Side-chain changes in an antibody Fv designed against a Bacillota glutaredoxin

The site on this glutaredoxin posed a mixed chemical problem: aromatic and nonpolar side chains lay among charged and polar ones, across loops and helices. A binder had to cover the former without leaving the latter buried and unpaired. All structures and binding outcomes here came from computational prediction, not measurement.

Target: MKLELFGFETCPFCKVVRAEIAAQGRTDVTEYDIYKDDEAYNRLITVGGKEQCPCLFVDDKPLYESAEIIRFLKEHPQA

Starting design: VH: QVQLKESGPGLVAPSQSLSITCTVSGFSQDNYLVHWVRQPPGKGLEWLGVIFSDEPPLYNSALMSRLSINRDNSKSQVFLKLNSLQTDDTAIYYCARPLSIRFLRLDYWGQGTLVTVSA VL: DIQMTQSPASLSASVGETVTITCRASENIDGKVAWYQHKQGKSPQLLVYNSNTLKEGVPSRFSGSGSGTQFSLKINSLQPEDFGSYYCQHEFTIAWTFGGGTKLEIK

A model of the two together, with the target as the first chain:
Amino acid sequence: MKLELFGFETCPFCKVVRAEIAAQGRTDVTEYDIYKDDEAYNRLITVGGKEQCPCLFVDDKPLYESAEIIRFLKEHPQA
Amino acid sequence: QVQLKESGPGLVAPSQSLSITCTVSGFSQDNYLVHWVRQPPGKGLEWLGVIFSDEPPLYNSALMSRLSINRDNSKSQVFLKLNSLQTDDTAIYYCARPLSIRFLRLDYWGQGTLVTVSA
Amino acid sequence: DIQMTQSPASLSASVGETVTITCRASENIDGKVAWYQHKQGKSPQLLVYNSNTLKEGVPSRFSGSGSGTQFSLKINSLQPEDFGSYYCQHEFTIAWTFGGGTKLEIK
Repeated sequence: MKLELFGFETCPFCKVVRAEIAAQGRTDVTEYDIYKDDEAYNRLITVGGKEQCPCLFVDDKPLYESAEIIRFLKEHPQA
Repeated sequence: QVQLKESGPGLVAPSQSLSITCTVSGFSQDNYLVHWVRQPPGKGLEWLGVIFSDEPPLYNSALMSRLSINRDNSKSQVFLKLNSLQTDDTAIYYCARPLSIRFLRLDYWGQGTLVTVSA
Repeated sequence: DIQMTQSPASLSASVGETVTITCRASENIDGKVAWYQHKQGKSPQLLVYNSNTLKEGVPSRFSGSGSGTQFSLKINSLQPEDFGSYYCQHEFTIAWTFGGGTKLEIK
């Protein structure tokens, strides 16, 4: 399962998702910053379909809303 | 083109609540940040809060006990509500937004609406 | 919270002069500073963002500079339309703070 988190450093909703990742100690989430990476920004708007953060791509399928992302990570711990 | 216009009550008594509507055109509220800023007479600009498409609003910590921001995407409207009004809540109220979520600067501003809190 | 301390609070100058307005952040904000012009009876207008990037349509006599915690807005060769209030704003986090403002008046 490929997990890619799109956000930016100062986003408070991104911070709560990152805090969950840290609390689980997981290492299987690749993080992208849309302020620093134009290709990541373009993928967020074209593949994700919403100009919103955070967004977790699960096997290239977008999942929005920080609460839903946290629920997903809790339901699918790192193997 | 993105355009924002505020509509408010004008005159409100102390201890009452104010409600200001920001009517938005040129984009869907589901995809954009909308901020509120006010300016009391003779004073500087004060940021009040921001609403998002799918996340809870964020508020100025000094006002968060009295302040709520909501949206109605079917009408392209954002609402500011401030409870327990005092005379120092008299200000010009603006809604504003960045060009995109990548930016935290306010590219677009409404014309502003004056709210006077007076007995 | 990041505080923005703006100086001077007011400034008198003549048409044709060059002025500088300064803004200090309480912590390093990675150059994330915007500057606004606010004239009486109008809404604020964005002039400069990311400390030194001029918004499209803003006259080239405006310039921004700075790094770390110290930032400046410079207006070369003041024109009559430049008088009004100026505000800095950090764009480092969503919970924003504006500077206290600088009123630029004609001498």

Numbering runs sequentially along each chain. Binder residues are marked heavy or light; unmarked residues are the target's. Each step modified the reference, the best design up to that point.

Step 1. Heavy E55D shortened a side chain that touched F13 and E65 and hydrogen-bonded to S66. Heavy R102E replaced an arginine that met D38, Y41 and the I34 backbone. Predicted binding deteriorated sharply, and both changes were dropped. No reliable pose emerged; repulsion from D38 or lost reach toward S66 could have been responsible.

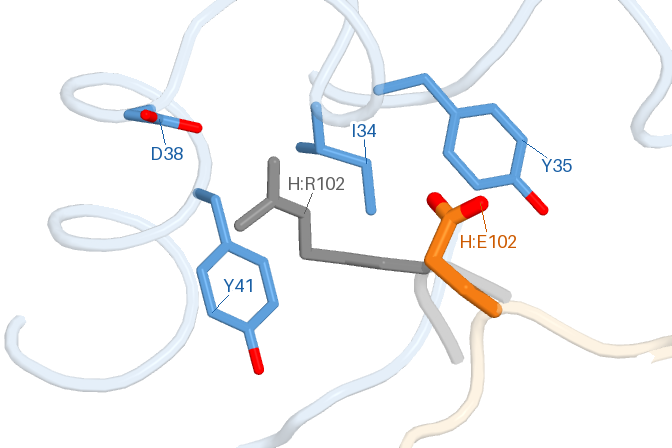
Heavy R102E overlaid on the reference pose near I34, D38 and Y41, with the old side chain gray, the new orange and the target blue. Here and below, any dashes link polar atoms that lie close in one sampled model; the text goes by what most predictions agree on, which may be fewer bonds.

Step 2. Heavy L33S altered a residue without steady target contact, and heavy S100N replaced a hydrogen-bond partner of E51. The binder appeared in the model to bind more tightly and became the reference. Heavy N100 only grazed Y41 and E51, but heavy L104 and the heavy I101 backbone engaged Y35, suggesting that CDR-H3 had settled differently.

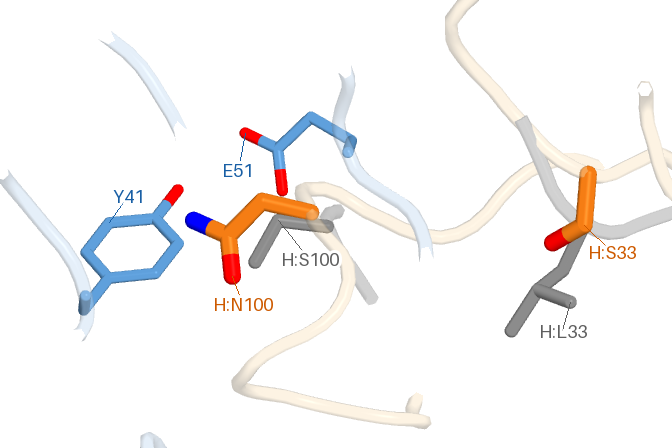
Heavy S100N and L33S, with Y41 and E51.

Step 3. Heavy L104M changed a contact with Y35, and light F92L a residue that lay against T10 and made a backbone hydrogen bond to it. Computed binding came out about equal to the reference, which was retained. The methionine also reached F8, and the leucine preserved the T10 interactions, so a ring seemed unnecessary there.

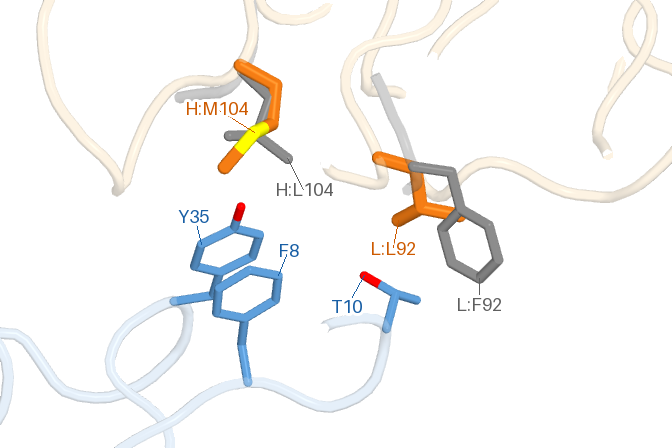
Light F92L and heavy L104M, with F8, T10 and Y35.

Step 4. Heavy L58G removed a side chain touching F13, while light F92N made the T10 contact polar. This variant fell far below the reference in predicted binding and was discarded. Its placement was uncertain, but both changes plausibly stripped away nonpolar cover.

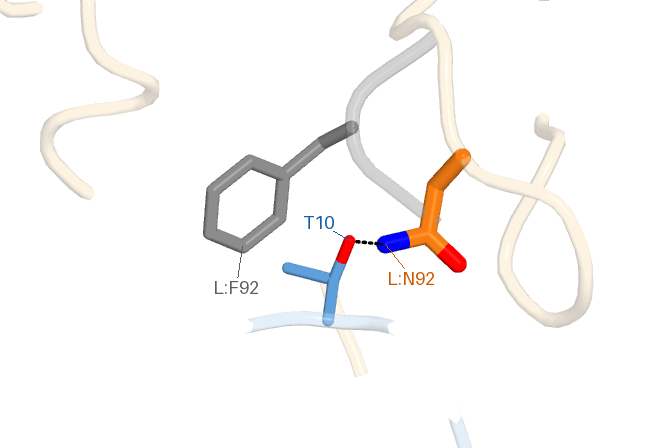
Light F92N, with T10.

Step 5. Heavy P56T replaced a proline resting against F13, and light K32R a lysine without steady contact. Modelled binding worsened greatly, and neither was kept. No dependable pose was found; losing the proline may have loosened CDR-H2, although the arginine could not be excluded.

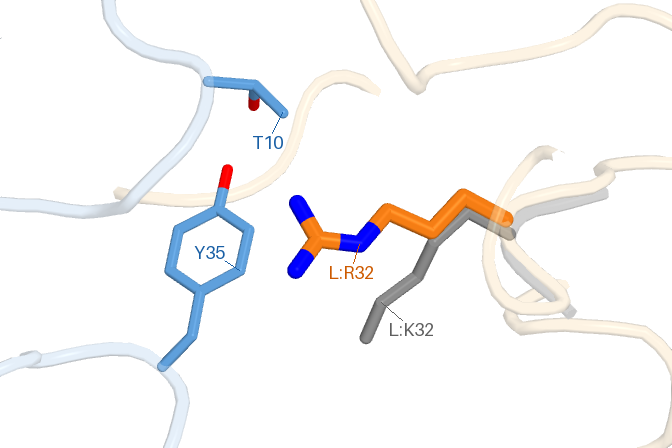
Light K32R overlaid on the reference pose near T10 and Y35.

Step 6. Heavy S53F and P56F put rings in place of a hydrogen-bond partner of Q52 and the proline beside F13. The binder was predicted to bind far less tightly, so the reference stood. The model could not place it reliably, perhaps because the rings crowded a closely fitted loop.

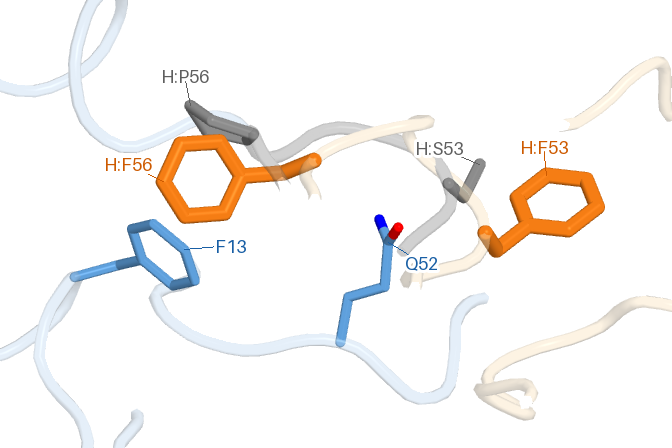
Heavy S53F and P56F overlaid on the reference pose near F13 and Q52.

Step 7. Heavy N31K changed a residue that brushed G49, K50 and E51, and light F92Y added a hydroxyl to the ring at T10. Predicted binding came out stronger, and both were adopted. Heavy K31 made a backbone-to-backbone hydrogen bond with E51, heavy Y32 also touched E51, and the T10 interactions persisted. With no new salt bridge, a closer loop fit seemed likelier than charge pairing.

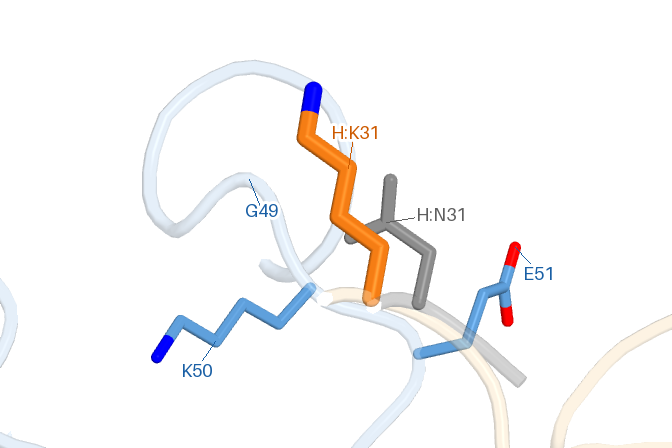
Heavy N31K, with G49, K50 and E51.

Step 8. Heavy D54E lengthened an acid that paired with K50, hydrogen-bonded to Q52 and touched E65; heavy R105V replaced a residue without steady contact. The variant outperformed the reference in computed binding and succeeded it. The glutamate retained the salt bridge and backbone bond and reached Y64, while heavy I101 gained I34 and Y41 but lost C53. The added reach may have helped.

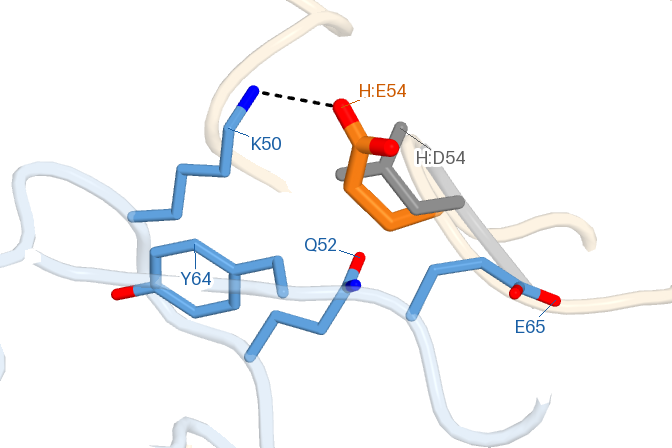
Heavy D54E, with K50, Q52, Y64 and E65.

Step 9. Heavy D30T removed an acid that held K50 through a salt bridge and a backbone hydrogen bond. Light I94L reshaped a side chain against F8, P12 and F13. Predicted binding improved, and both were carried forward. The leucine kept those neighbors and light T93 reached T10, but the salt bridge and the light Y92 hydrogen bond disappeared. The contacts did not clearly explain the gain.

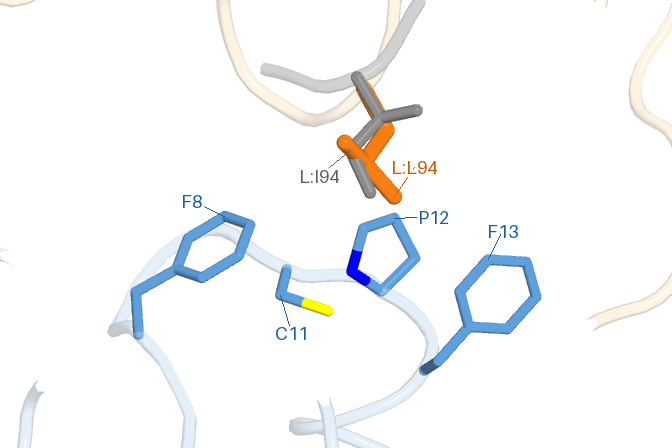
Light I94L, with F8, P12 and F13.

Step 10. Heavy F52Q replaced a ring touching F13 and Q52, and light W96L a residue without steady contact. The binder appeared in the model to bind more tightly and became the reference. The glutamine kept both contacts and hydrogen-bonded to the C53 backbone, heavy S53 switched from Q52 to E65, and heavy L58 reached P12. Satisfying a backbone polar group while still covering F13 probably contributed.

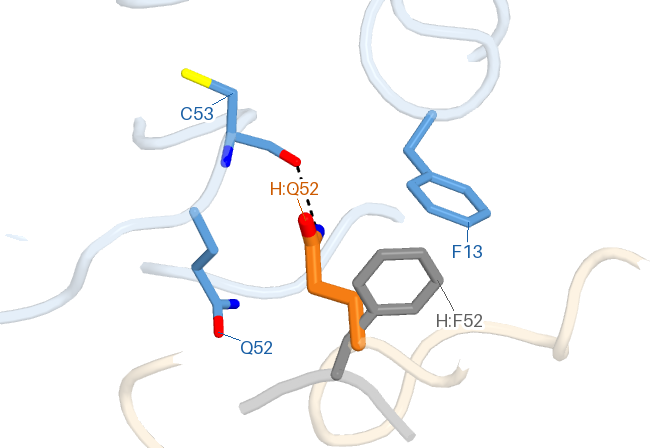
Heavy F52Q, with the target's F13, Q52 and C53.

Step 11. Heavy N100M changed a contact with E51. Heavy I101T altered a residue set among F8, Y41, E51 and Q52, with backbone bonds to Y35 and E51. Computed binding came out far weaker, and the pair was rejected. No pose was convincing; the smaller, polar threonine may have filled this partly aromatic recess poorly.

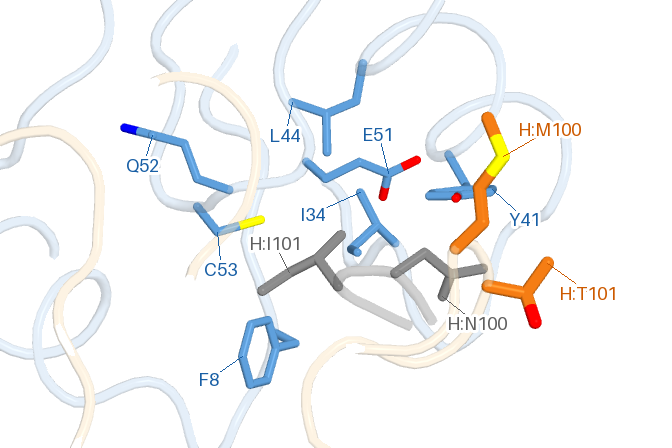
Heavy I101T and N100M overlaid on the reference pose near F8, Y41, E51 and Q52.

Step 12. Heavy Y32H changed the ring against E51, and heavy F103E a residue without steady contact. The variant roughly matched the reference in predicted binding and was not adopted. The histidine still touched E51 and the glutamate made no lasting contact, suggesting latitude at both positions.

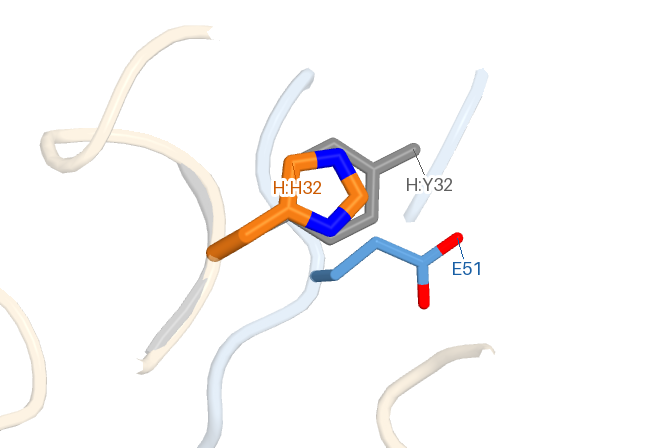
Heavy Y32H, with E51.

Step 13. Heavy Q52G removed the side chain that met F13, Q52 and the C53 backbone. Heavy R102Q neutralized the partner of D38, which also touched I34, Y35 and Y41. Modelled binding deteriorated sharply, and the reference stayed. The pose was unresolved, and either lost polar anchor could have been the cause.

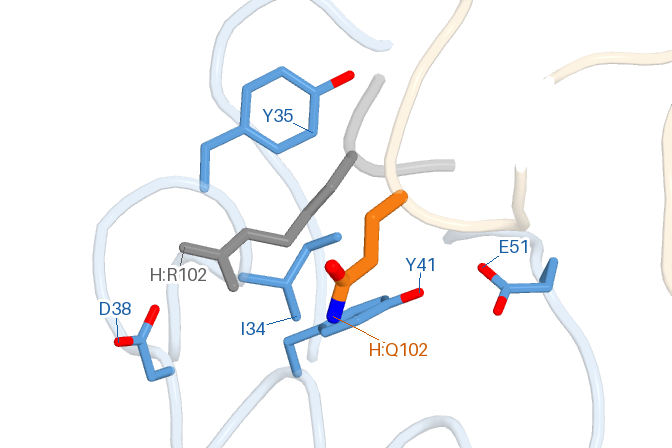
Heavy R102Q overlaid on the reference pose near I34, Y35, D38 and Y41.

Step 14. Heavy S53F replaced the serine now bonded to E65, and heavy R102N the arginine paired with D38. The binder was expected to bind far less tightly, and both were dropped. No reliable pose formed, plausibly because the ring could not donate a hydrogen bond and the short amide could not form a salt bridge.

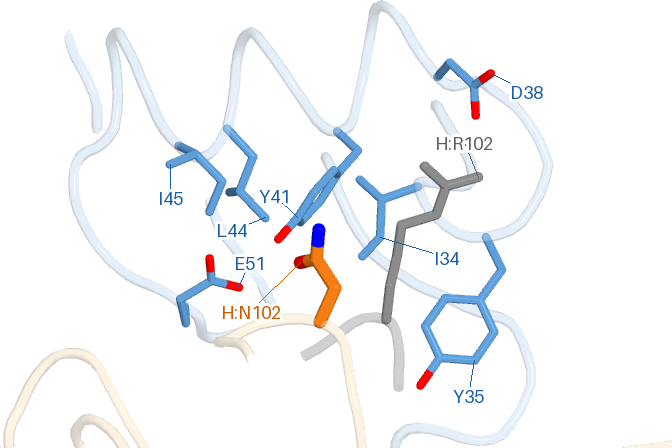
Heavy R102N overlaid on the reference pose near I34, D38 and Y41.

Step 15. Heavy L58M altered the contact with P12 and F13, while heavy R102W put an indole in place of the arginine at D38 and Y41. Predicted binding came out much weaker, and neither was kept. Placement was again uncertain; aromatic bulk apparently could not replace the charge, though the methionine may have contributed.

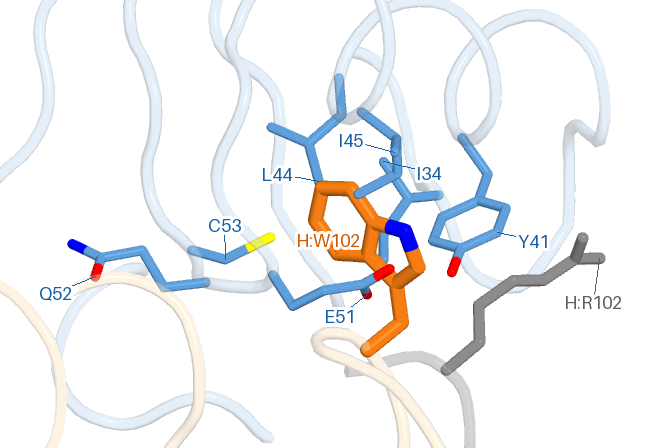
Heavy R102W overlaid on the reference pose near I34, Y41 and E51.

Step 16. Heavy I101H changed the isoleucine between F8 and Y41, and light L94I restored the original residue against F8, P12 and F13. This variant greatly underperformed the reference in computed binding and was discarded. It had no dependable pose. Because light I94 had been tolerated earlier, the rigid, polar histidine was the likelier cause.

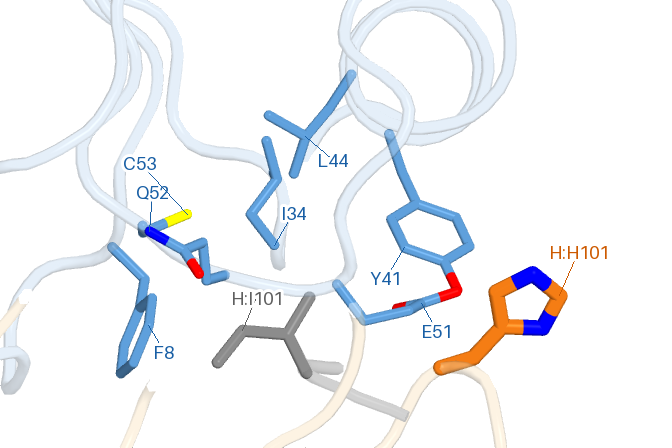
Heavy I101H overlaid on the reference pose near F8, Y41, E51 and Q52.

Step 17. Heavy R102K exchanged the cation that met D38, I34, Y35 and Y41, and light Y92W enlarged the ring at T10. Predicted binding held about steady, leaving the reference in place. The lysine lost I34 but kept the salt bridge and both tyrosine contacts, and the tryptophan engaged T10 as before. Positive charge thus seemed to matter more than arginine's shape.

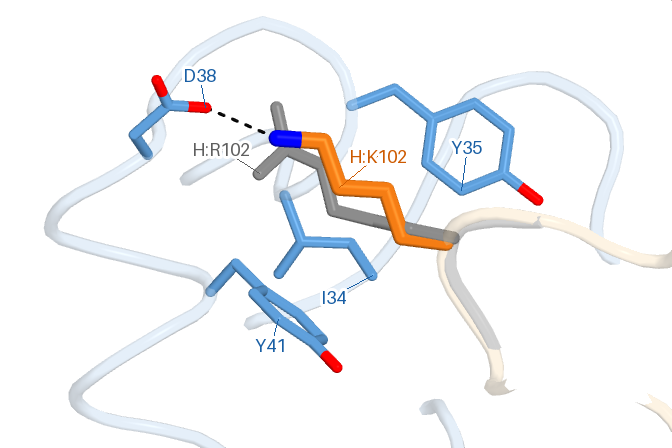
Heavy R102K, with I34, Y35, D38 and Y41.

Step 18. Heavy S53G removed the hydroxyl bonded to E65, and heavy E55F replaced the acid that touched F13 and E65 and hydrogen-bonded to S66. The binder was predicted to bind far less tightly, and both were rejected. No pose was trustworthy; the lost hydrogen bonds probably outweighed any relief of repulsion from E65.

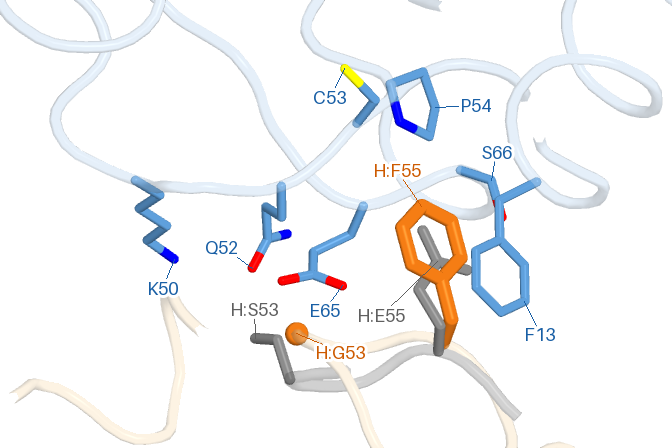
Heavy E55F and S53G overlaid on the reference pose near F13, E65 and S66.

The best design was that of step 10, combining the changes of steps 2, 7, 8, 9 and 10. Its interface was modelled with confidence, and its predicted binding far exceeded that of the start.

Final design: VH: QVQLKESGPGLVAPSQSLSITCTVSGFSQTKYSVHWVRQPPGKGLEWLGVIQSEEPPLYNSALMSRLSINRDNSKSQVFLKLNSLQTDDTAIYYCARPLNIRFLVLDYWGQGTLVTVSA VL: DIQMTQSPASLSASVGETVTITCRASENIDGKVAWYQHKQGKSPQLLVYNSNTLKEGVPSRFSGSGSGTQFSLKINSLQPEDFGSYYCQHEYTLALTFGGGTKLEIK

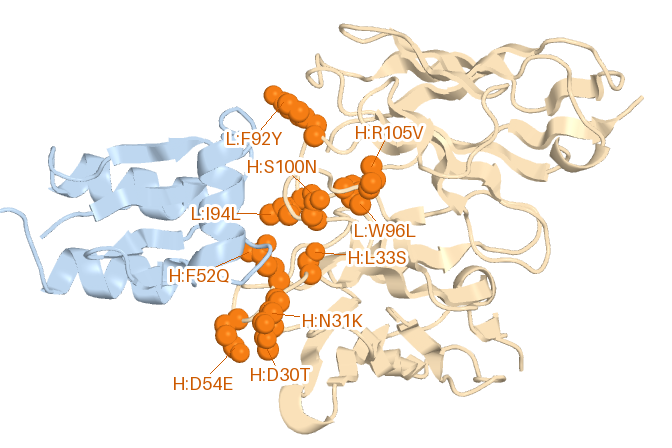
The final complex, with the target pale blue, the binder pale orange and side chains differing from the start as orange spheres.

Because changes came in pairs, preferences at single positions remained inferences. In CDR-H3, the predictions favored a branched nonpolar residue at heavy 101, between F8 and Y41, and a long cation at heavy 102 facing D38. In CDR-H2, they favored glutamine at heavy 52 for the C53 backbone, serine at heavy 53 for E65, and glutamates at heavy 54 and 55 along E65 and S66. Heavy P56, heavy L58 and light L94 gave nonpolar cover around P12 and F13. Light 92 accepted leucine or an aromatic ring at T10, and heavy K31 held E51 through its backbone. The predictions argued against removing the positive charge at heavy 102, making heavy 101 polar, and placing bulky rings or glycines at the contact positions of CDR-H2.